Recognition of a DUF930 protein by a minibinder

The target was a DUF930 domain-containing protein from Hyphomicrobiales, possibly a single domain of the full protein. Its site combined a partly hydrophobic helical surface, a strand edge and neighbouring loops. The binder was a 68-residue minibinder that met this site mainly with its strands. All structures and binding outcomes here were computed, and none was measured.

Target sequence: MVHAKQLLSAKILADPRSKGALAALRQLARDDRIIQLCNFEVMEQVHRWNSDYQPDSVSAYAKADTKLSGLTLQADGGALRSKRHWYDVKFRCEVTPDLEQVVAFGFSLGAEIPESEWEEHSLPVFDGRSDC

Starting binder sequence: GKKVDAFRVKDKDGEEFYLITPVPVDPDAKSNRTVVRFPITDDGKIFVVTMVVDKKGNALRVSIEEIN

Folding the sequences together gives this model.
């Protein structure tokens, strides 16, 4: 498990370019809000850990349901997308009581998920024109 | 309560930011694969999201494009 020394998503979430996403997070139900906030952090942490990854999407529950205990989310069957390929990911994420920030984070990045398995785990195919 | 997806995307200037999109489900769809297209406005920019969704609300394909 790679443990985060610095939390990274709050700066990008505060950027004016992300103000729509911040507003949408604040309108989600509590559990969904925690999941999506933690999804942002895993993408930043994987990129910081190895810049060859350029994460753009996460499913926290692709292969197993998440477990939420208080403010701590455990994702043991997540999937992370980078450069049009999906990878197994596990992460533990704790958020502040106001649900605004991640305060503790750790992850483990696993193997590439073969494309033949994507559909059974509801992992989308992104088209070549999806770059923004 | 509705399903959403979160994305880490780049604008036309290459700057990274976040989007959260709905995952629309049409309960009256005749197929288990429905194409949906909708705009999202964020900070004065307009993005067109195209998804193929199933009846369970899973996104099977996603395309996000900023329009000029």
């Amino acid at each position: 498990m790679v443990h985060a020394k610095q939390l990274l998503s709050a700066k990008i979430l505060a950027d004016p370019r992300s103000k729509g996403a911040l507003a949408a997070l604040r309108q989600l139900a509590r559990d969904d809000r925690i999941i999506q906030l933690c999804n942002f952090e895993v993408m930043e942490q994987v990129h910081r850990w190895n810049s060859d990854y350029q994460p753009d999407s996460v499913s926290a529950y692709a292969k197993a349901d998440t477990k939420l205990s208080g403010l701590t989310l455990q994702a043991d069957g997540g999937a992370l997308r980078s450069k049009r390929h999906w990878y197994d990911v596990k992460f533990r994420c704790e958020v502040t009581p106001d649900l605004e920030q991640v305060v503790a984070f750790g992850f483990s990045l696993g193997a590439e998920i073969p494309e033949s398995e994507w559909e059974e785990h509801s992992l989308p195919v992104f088209d070549g024109r999806s770059d923004c | 309560g509705k399903k959403v997806d979160a994305f880490r995307v780049k604008d036309k200037d290459g700057e990274e930011f976040y989007l959260i999109t709905p995952v629309p489900v049409d309960p009256d769809a005749k197929s288990n694969r429905t194409v949906v297209r909708f705009p999202i406005t964020d900070d004065g920019k307009i993005f067109v999201v195209t998804m193929v969704v199933d009846k369970k609300g899973n996104a099977l394909r996603v395309s996000i494009e900023e329009i000029n």

In the starting model, strand 1 of the binder placed V4 against target L28 and Q36, A6 against target F40, and R8 in a salt bridge with target E44. On strand 2, binder Y18 and I20 lay against the target's helices, both touching target F40. On strand 5, binder L60 and V62 formed backbone hydrogen bonds with target V125. Each mutant was made from, and compared with, the best design so far, called the parent.

R37H+M51L+E66Q was a probable wash for predicted binding. These binder positions, on strands 3, 4 and 5, made no lasting contact with the target before or after the edits, which plausibly explains the indifference. The starting design remained the parent.

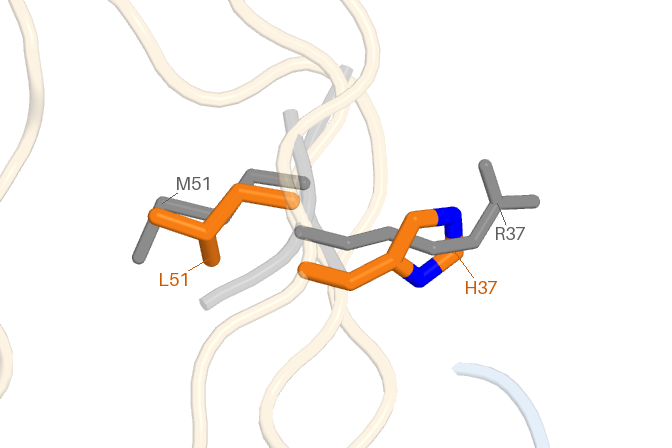
Binder edits M51L and R37H, with old side chains gray and new ones orange; target residues, blue in close-ups, are too distant to appear here. Throughout, dashed lines are the polar contacts of just the one model drawn; the description keeps to bonds found in a majority of the models.

D42N+K45R+S63K in the binder strengthened predicted binding. On strand 3, D42 had hydrogen-bonded to the backbone of target G20, and N42 reached that of target R17 as well, perhaps because an amide can donate hydrogen bonds as well as accept them. On strand 5, K63 settled against target D127, while binder R33 gained a salt bridge with target E119. Binder R45, on strand 4, came near the like charge of target R17. No edit could be credited alone, and all three were carried forward.

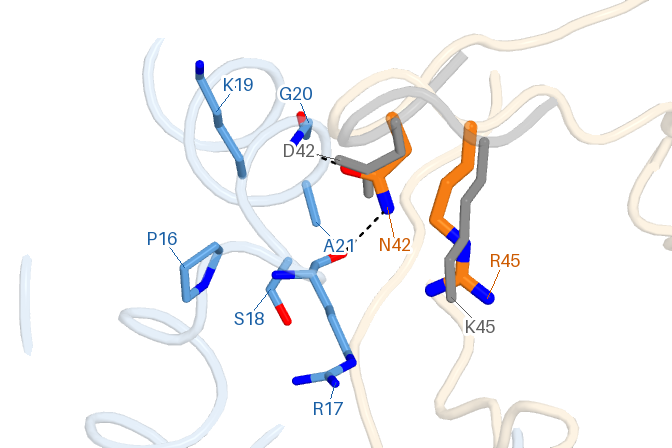
Binder edits D42N and K45R beside target residues P16 through A21.

The model output for R8V+R45Q was impaired binding. Binder V8 kept the backbone pairing with target D56 and still touched target M43, but a short, neutral side chain could not keep the salt bridge to target E44. That loss probably outweighed any relief from removing the binder's charge near target R17. The parent was retained.

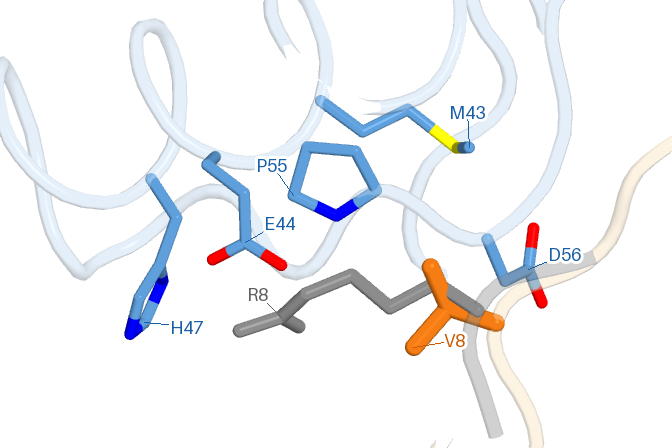
Binder edit R8V with target M43, E44, H47, P55 and D56.

Y18T+E65G was predicted to be a large impairment and was dropped. Binder Y18 had rested against target S9, I12, L13 and F40 and hydrogen-bonded to target E44, whereas binder E65 only grazed target C132. The mutant could not be placed reliably on the target, so its contacts were unknown. Loss of the aromatic ring was the likelier cause, since threonine is too small to span that surface.

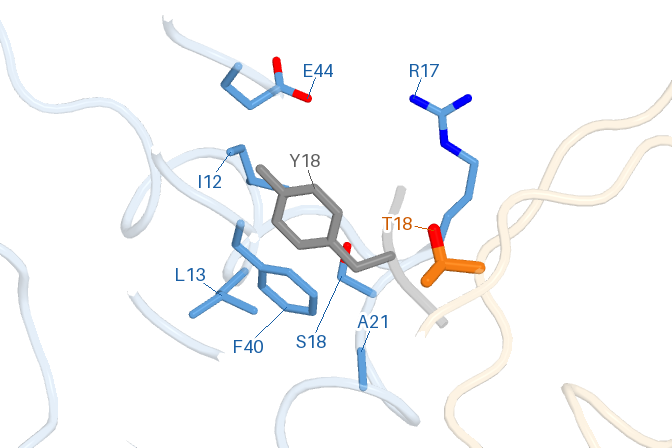
Binder edit Y18T with target I12, L13, F40 and E44 among the surrounding residues.

V4I in the binder weakened predicted binding and was not kept. Isoleucine touched target L28 and Q36 just as valine had, and elsewhere the salt bridge from binder R33 to target E119 disappeared. The local contacts did not explain the decline.

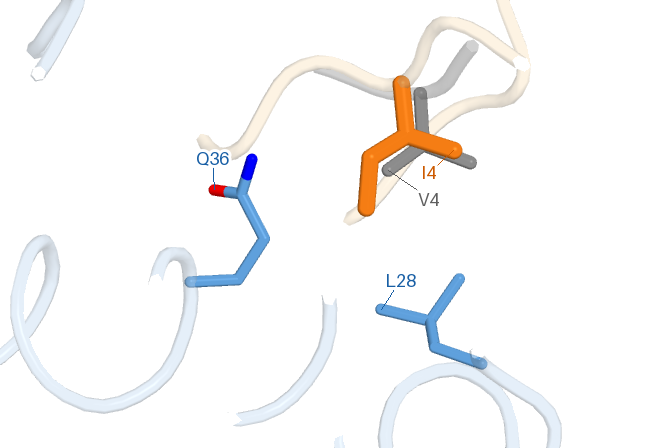
Binder edit V4I with target L28 and Q36.

For D11Y+I20L+R45E, the model gave greatly impaired binding, and the parent stood. No dependable bound arrangement emerged. Binder I20 had fitted among target A21, A24, L25 and F40, where the different branching of leucine may have fitted poorly. The other edits both altered charges near target R17, however, so the cause was unresolved.

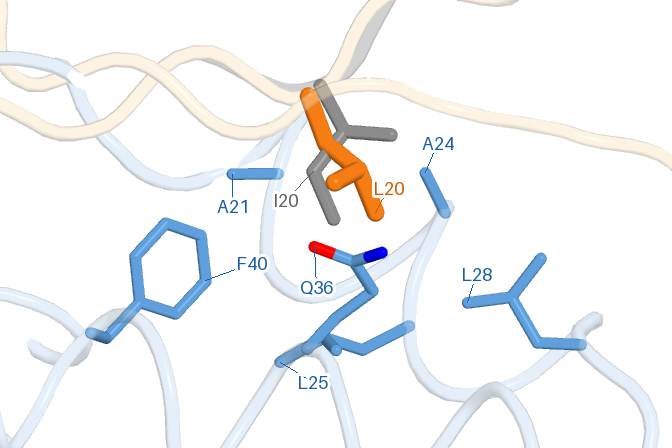
Binder edit I20L with target A21, A24, L25, L28, Q36 and F40.

E15L+Y18R+A59E brought a large predicted impairment and was discarded. The binder's position became uncertain. Arginine at binder position 18 would put a charge against the hydrophobic target residues I12, L13 and F40, a plausible penalty. The mutant also removed binder E15 from beside target R17 and put an acid at binder loop position 59, near target P124.

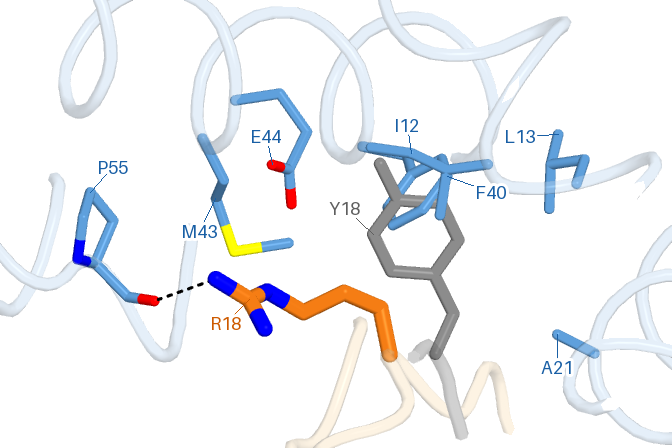
Binder edit Y18R with target residues including I12, L13, F40, M43 and E44.

E15Q+I20Y+A59N in the binder sharply weakened predicted binding, so the parent was unchanged. The model found no convincing placement. Tyrosine may have been too bulky and polar for the helical patch that held binder I20, although the accompanying edits prevented a firm assignment.

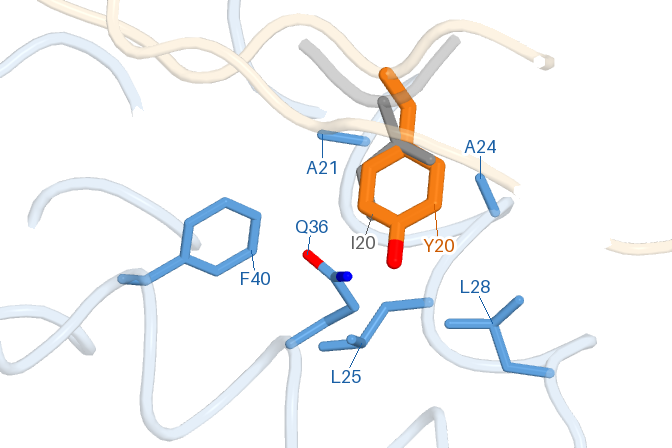
Binder edit I20Y with target A21, A24, L25, L28, Q36 and F40.

The model output for E15Y+Y18V+R61Y was severely impaired binding, and the edits were dropped. With no trustworthy complex, only the old contacts offered clues. Valine at binder position 18 is hydrophobic but lacks the reach and hydroxyl of tyrosine, and replacing binder R61 removed the charge that had paired with target D127. Either loss could have contributed.

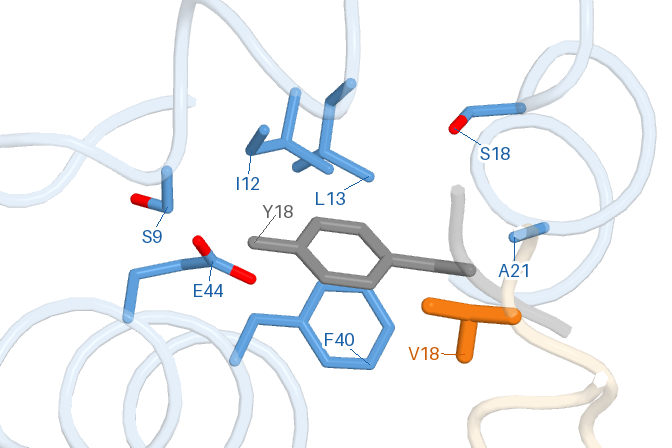
Binder edit Y18V with target residues including S9, I12, L13, F40 and E44.

D5F+A6S+L60F was a probable improvement in predicted binding. On strand 1, F5 reached target P124, where aspartate had made no stable contact. Binder S6 stayed against target F40 and added a hydrogen bond to target Q36, while its backbone bonded to target S57. On strand 5, F60 kept the pairing with target V125 and leaned on target E119. Added nonpolar contact and hydrogen bonding may both have helped, and this mutant became the parent.

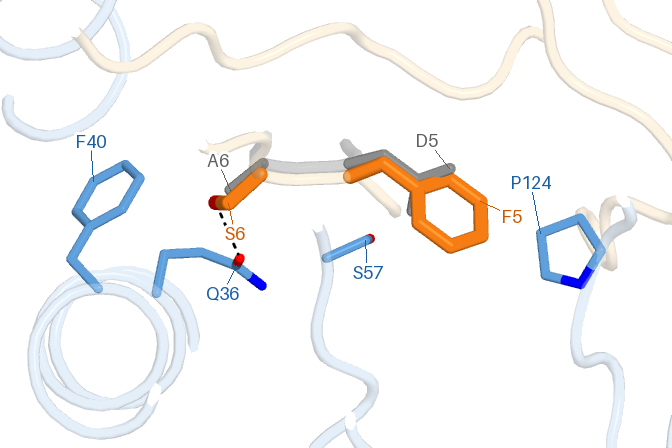
Binder edits A6S and D5F with target Q36, F40, S57 and P124.

R8N+N58W+R61T in the binder greatly weakened predicted binding and was rejected. Binder N8 hydrogen-bonded to target E44 but lost the salt bridge and the bond to the backbone of target P55. Binder T61 lost the salt bridge to target D127. In the binder's loop, W58 touched target Y61 but gave up a hydrogen bond to target S122. The added bulk apparently could not repay these polar losses.

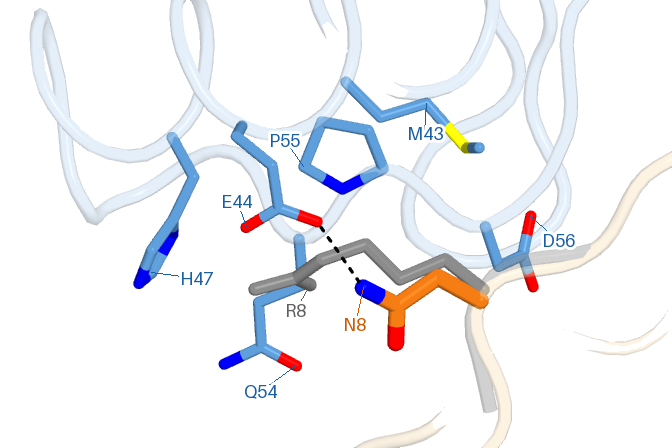
Binder edit R8N with target M43, E44, H47, Q54, P55 and D56.

For K10S+N58L+V62Y, the model returned impaired binding, and the parent stayed. Binder Y62 kept its backbone pairing and gained a hydrogen bond to target R81, but binder F7 lost contact with target F126, possibly displaced by the larger ring. Binder L58 lacked the hydrogen bond to target S122, while position 10 was marginal to the interface in either form. The new contacts seem to have cost more than they gave.

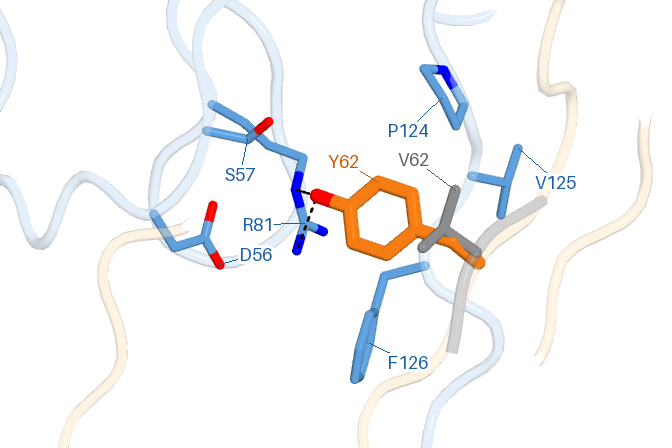
Binder edit V62Y with target residues including R81, P124, V125 and F126.

S6E+Y18R+A59W was a severe impairment by prediction and was set aside. Its bound position could not be established. Binder Y18 was again replaced by a charged residue, while glutamate at position 6 would bring bulk and charge close to target F40. Tryptophan at binder position 59 might also have crowded the target loop around P124.

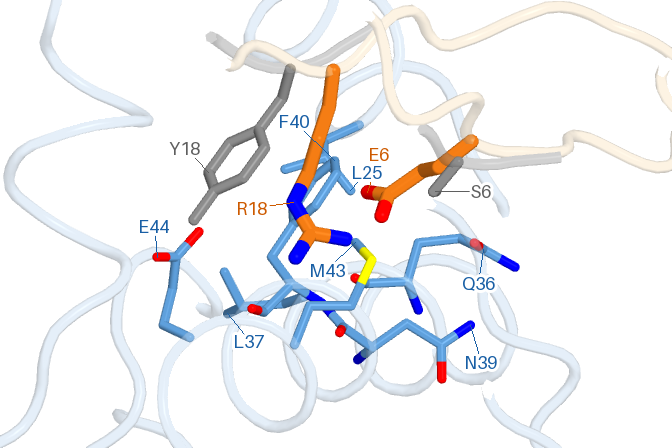
Binder edits Y18R and S6E, laid onto the parent's pose, with target residues including Q36, F40, M43 and E44.

F5Y+S6A+F60K in the binder weakened predicted binding and was not adopted. Binder Y5 no longer held against target P124, and A6 lost the hydrogen bonds to target Q36 and S57. Binder K60 formed a salt bridge with target E119, but this apparently did not compensate for those losses and the removal of the ring at position 60.

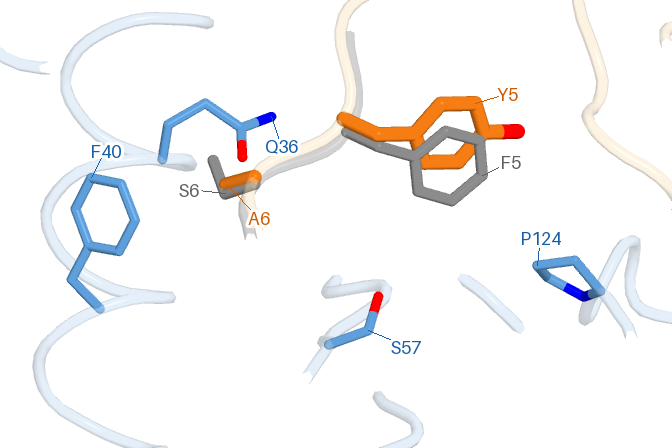
Binder edits S6A and F5Y with target Q36, F40, S57 and P124.

The model output for F60R alone was greatly impaired binding, so phenylalanine stayed. Arginine preserved the backbone pairing with target V125 but exchanged packing against target E119 for a hydrogen bond to its backbone. Together with the lysine-containing mutant, this suggested that the position favored hydrophobic bulk over positive charge, despite the nearby acid.

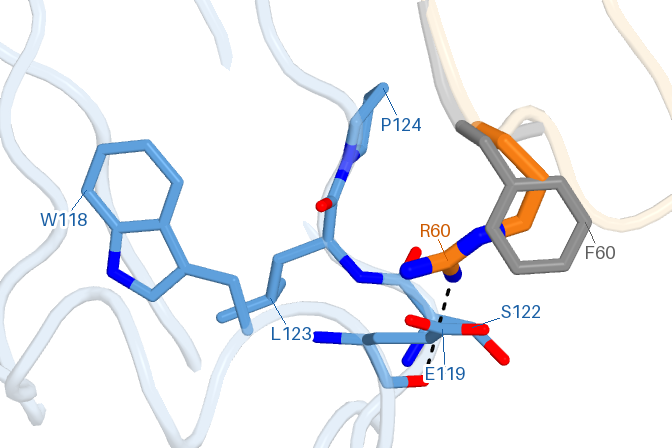
Binder edit F60R with target W118, E119, S122, L123 and P124.

V4I, tried on the newer parent, was a probable wash in predicted binding. Binder I4 touched target D32 in addition to L28 and Q36, while binder R8 lost its hold on target P55. The extra methyl group had shown no net benefit in either background, and valine was retained.

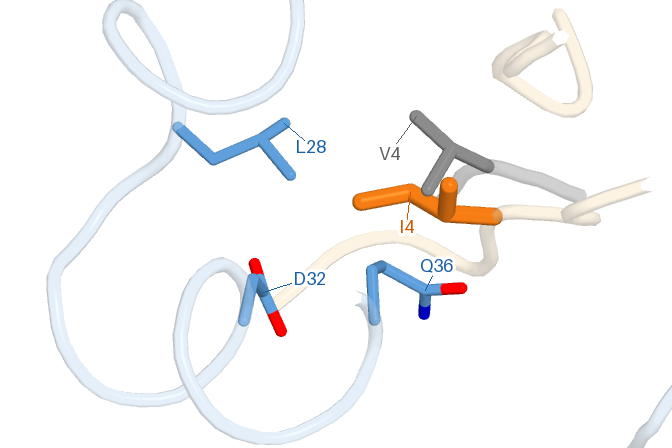
Binder edit V4I with target L28, D32 and Q36.

F5I+R45V+F60W in the binder left predicted binding about as it was, and the parent was kept. Binder W60 lay against target E119 as phenylalanine had, consistent with tolerance for another aromatic ring. Binder I5 lost the contact with target P124, and V45 made no persistent contact. Unless the effects cancelled, neither F5 nor R45 was essential.

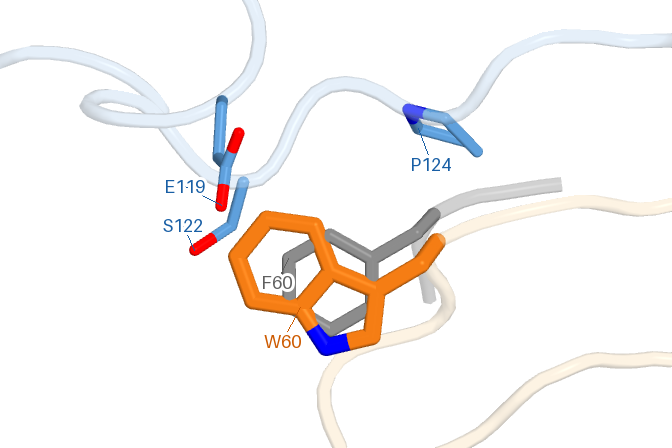
Binder edit F60W with target E119, S122 and P124.

For E16I, the model gave improved binding. On strand 2, binder E16 had sat close to the like charge of target E44. Isoleucine removed that charge and made nonpolar contact with target I12, and both effects probably helped. Target R17 also exchanged its salt bridge with binder E15 for bridges with binder D11 and D13. The edit was carried forward.

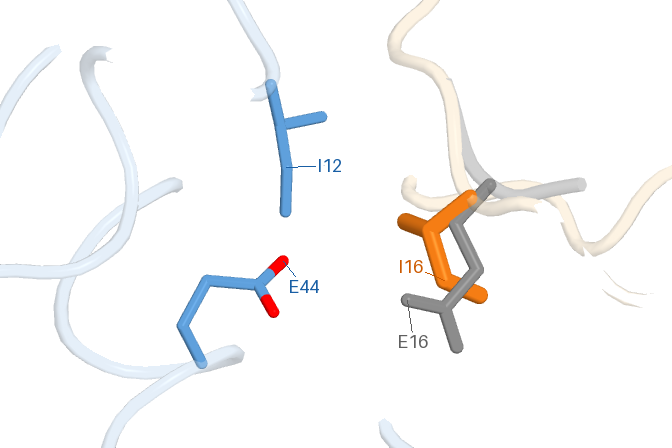
Binder edit E16I with target I12 and E44.

P22V+A59P was a predicted improvement, and both edits were kept. Binder P59 rested against target P124, which alanine had only brushed, and may also have stiffened its own loop. On strand 2, V22 lightly touched target L28. Binder V4 gained contact with target D32 and a hydrogen bond from its backbone to target Q36, while binder F5 left target P124. The contributions of the two edits could not be separated.

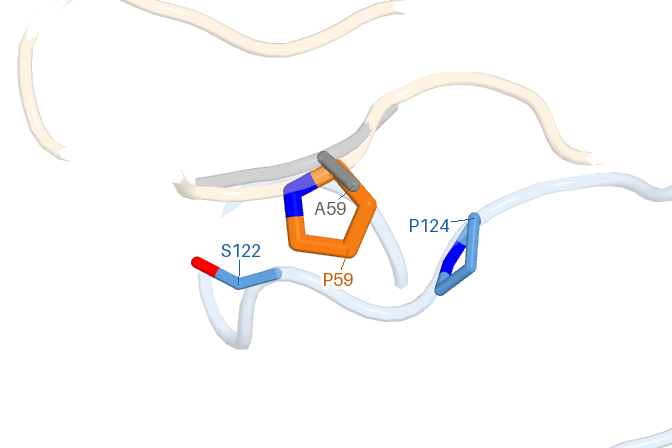
Binder edit A59P with target S122 and P124.

This mutant was the best design overall, with a confidently modelled interface and predicted binding far better than that of the start. It carried D5F+A6S+E16I+P22V+D42N+K45R+A59P+L60F+S63K.

Final binder sequence: GKKVFSFRVKDKDGEIFYLITVVPVDPDAKSNRTVVRFPITNDGRIFVVTMVVDKKGNPFRVKIEEIN

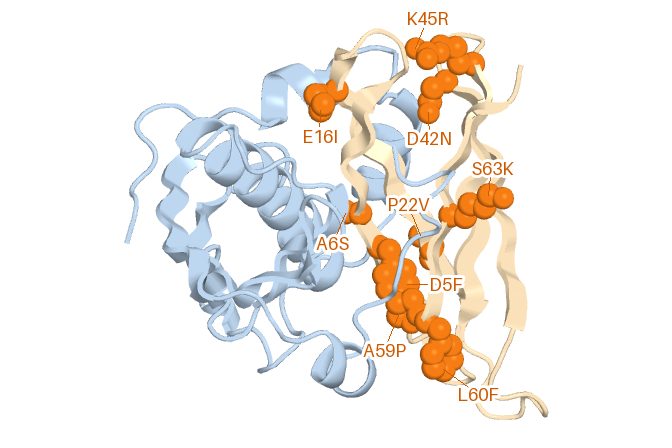
The whole final complex, with the target pale blue, the binder pale orange and side chains that differ from the start as orange spheres.

On the helical surface around target F40, the predictions favored tyrosine at binder position 18, combining broad packing with a hydrogen bond to target E44, and isoleucine at position 20. Every mutant that replaced either fared far worse, though always with other edits present. Near target E44, they favored arginine at binder position 8 and a hydrophobic residue in place of the acid at position 16. Valine sufficed at binder position 4. Serine at 6 and asparagine at 42 supplied hydrogen bonds, each as part of a favorable group of edits.

Along the target segment from E119 to D127, the predictions favored backbone pairing through binder positions 60 and 62, with an aromatic side chain at 60 and a compact valine at 62. Binder N58, P59, R61 and K63 completed this surface, although none was tested alone. The changes to avoid were shrinking or charging position 18, reshaping position 20, removing the arginine at position 8 and placing a positive charge at position 60. A new hydrogen bond or salt bridge was no assurance of better predicted binding when existing packing was lost along the way.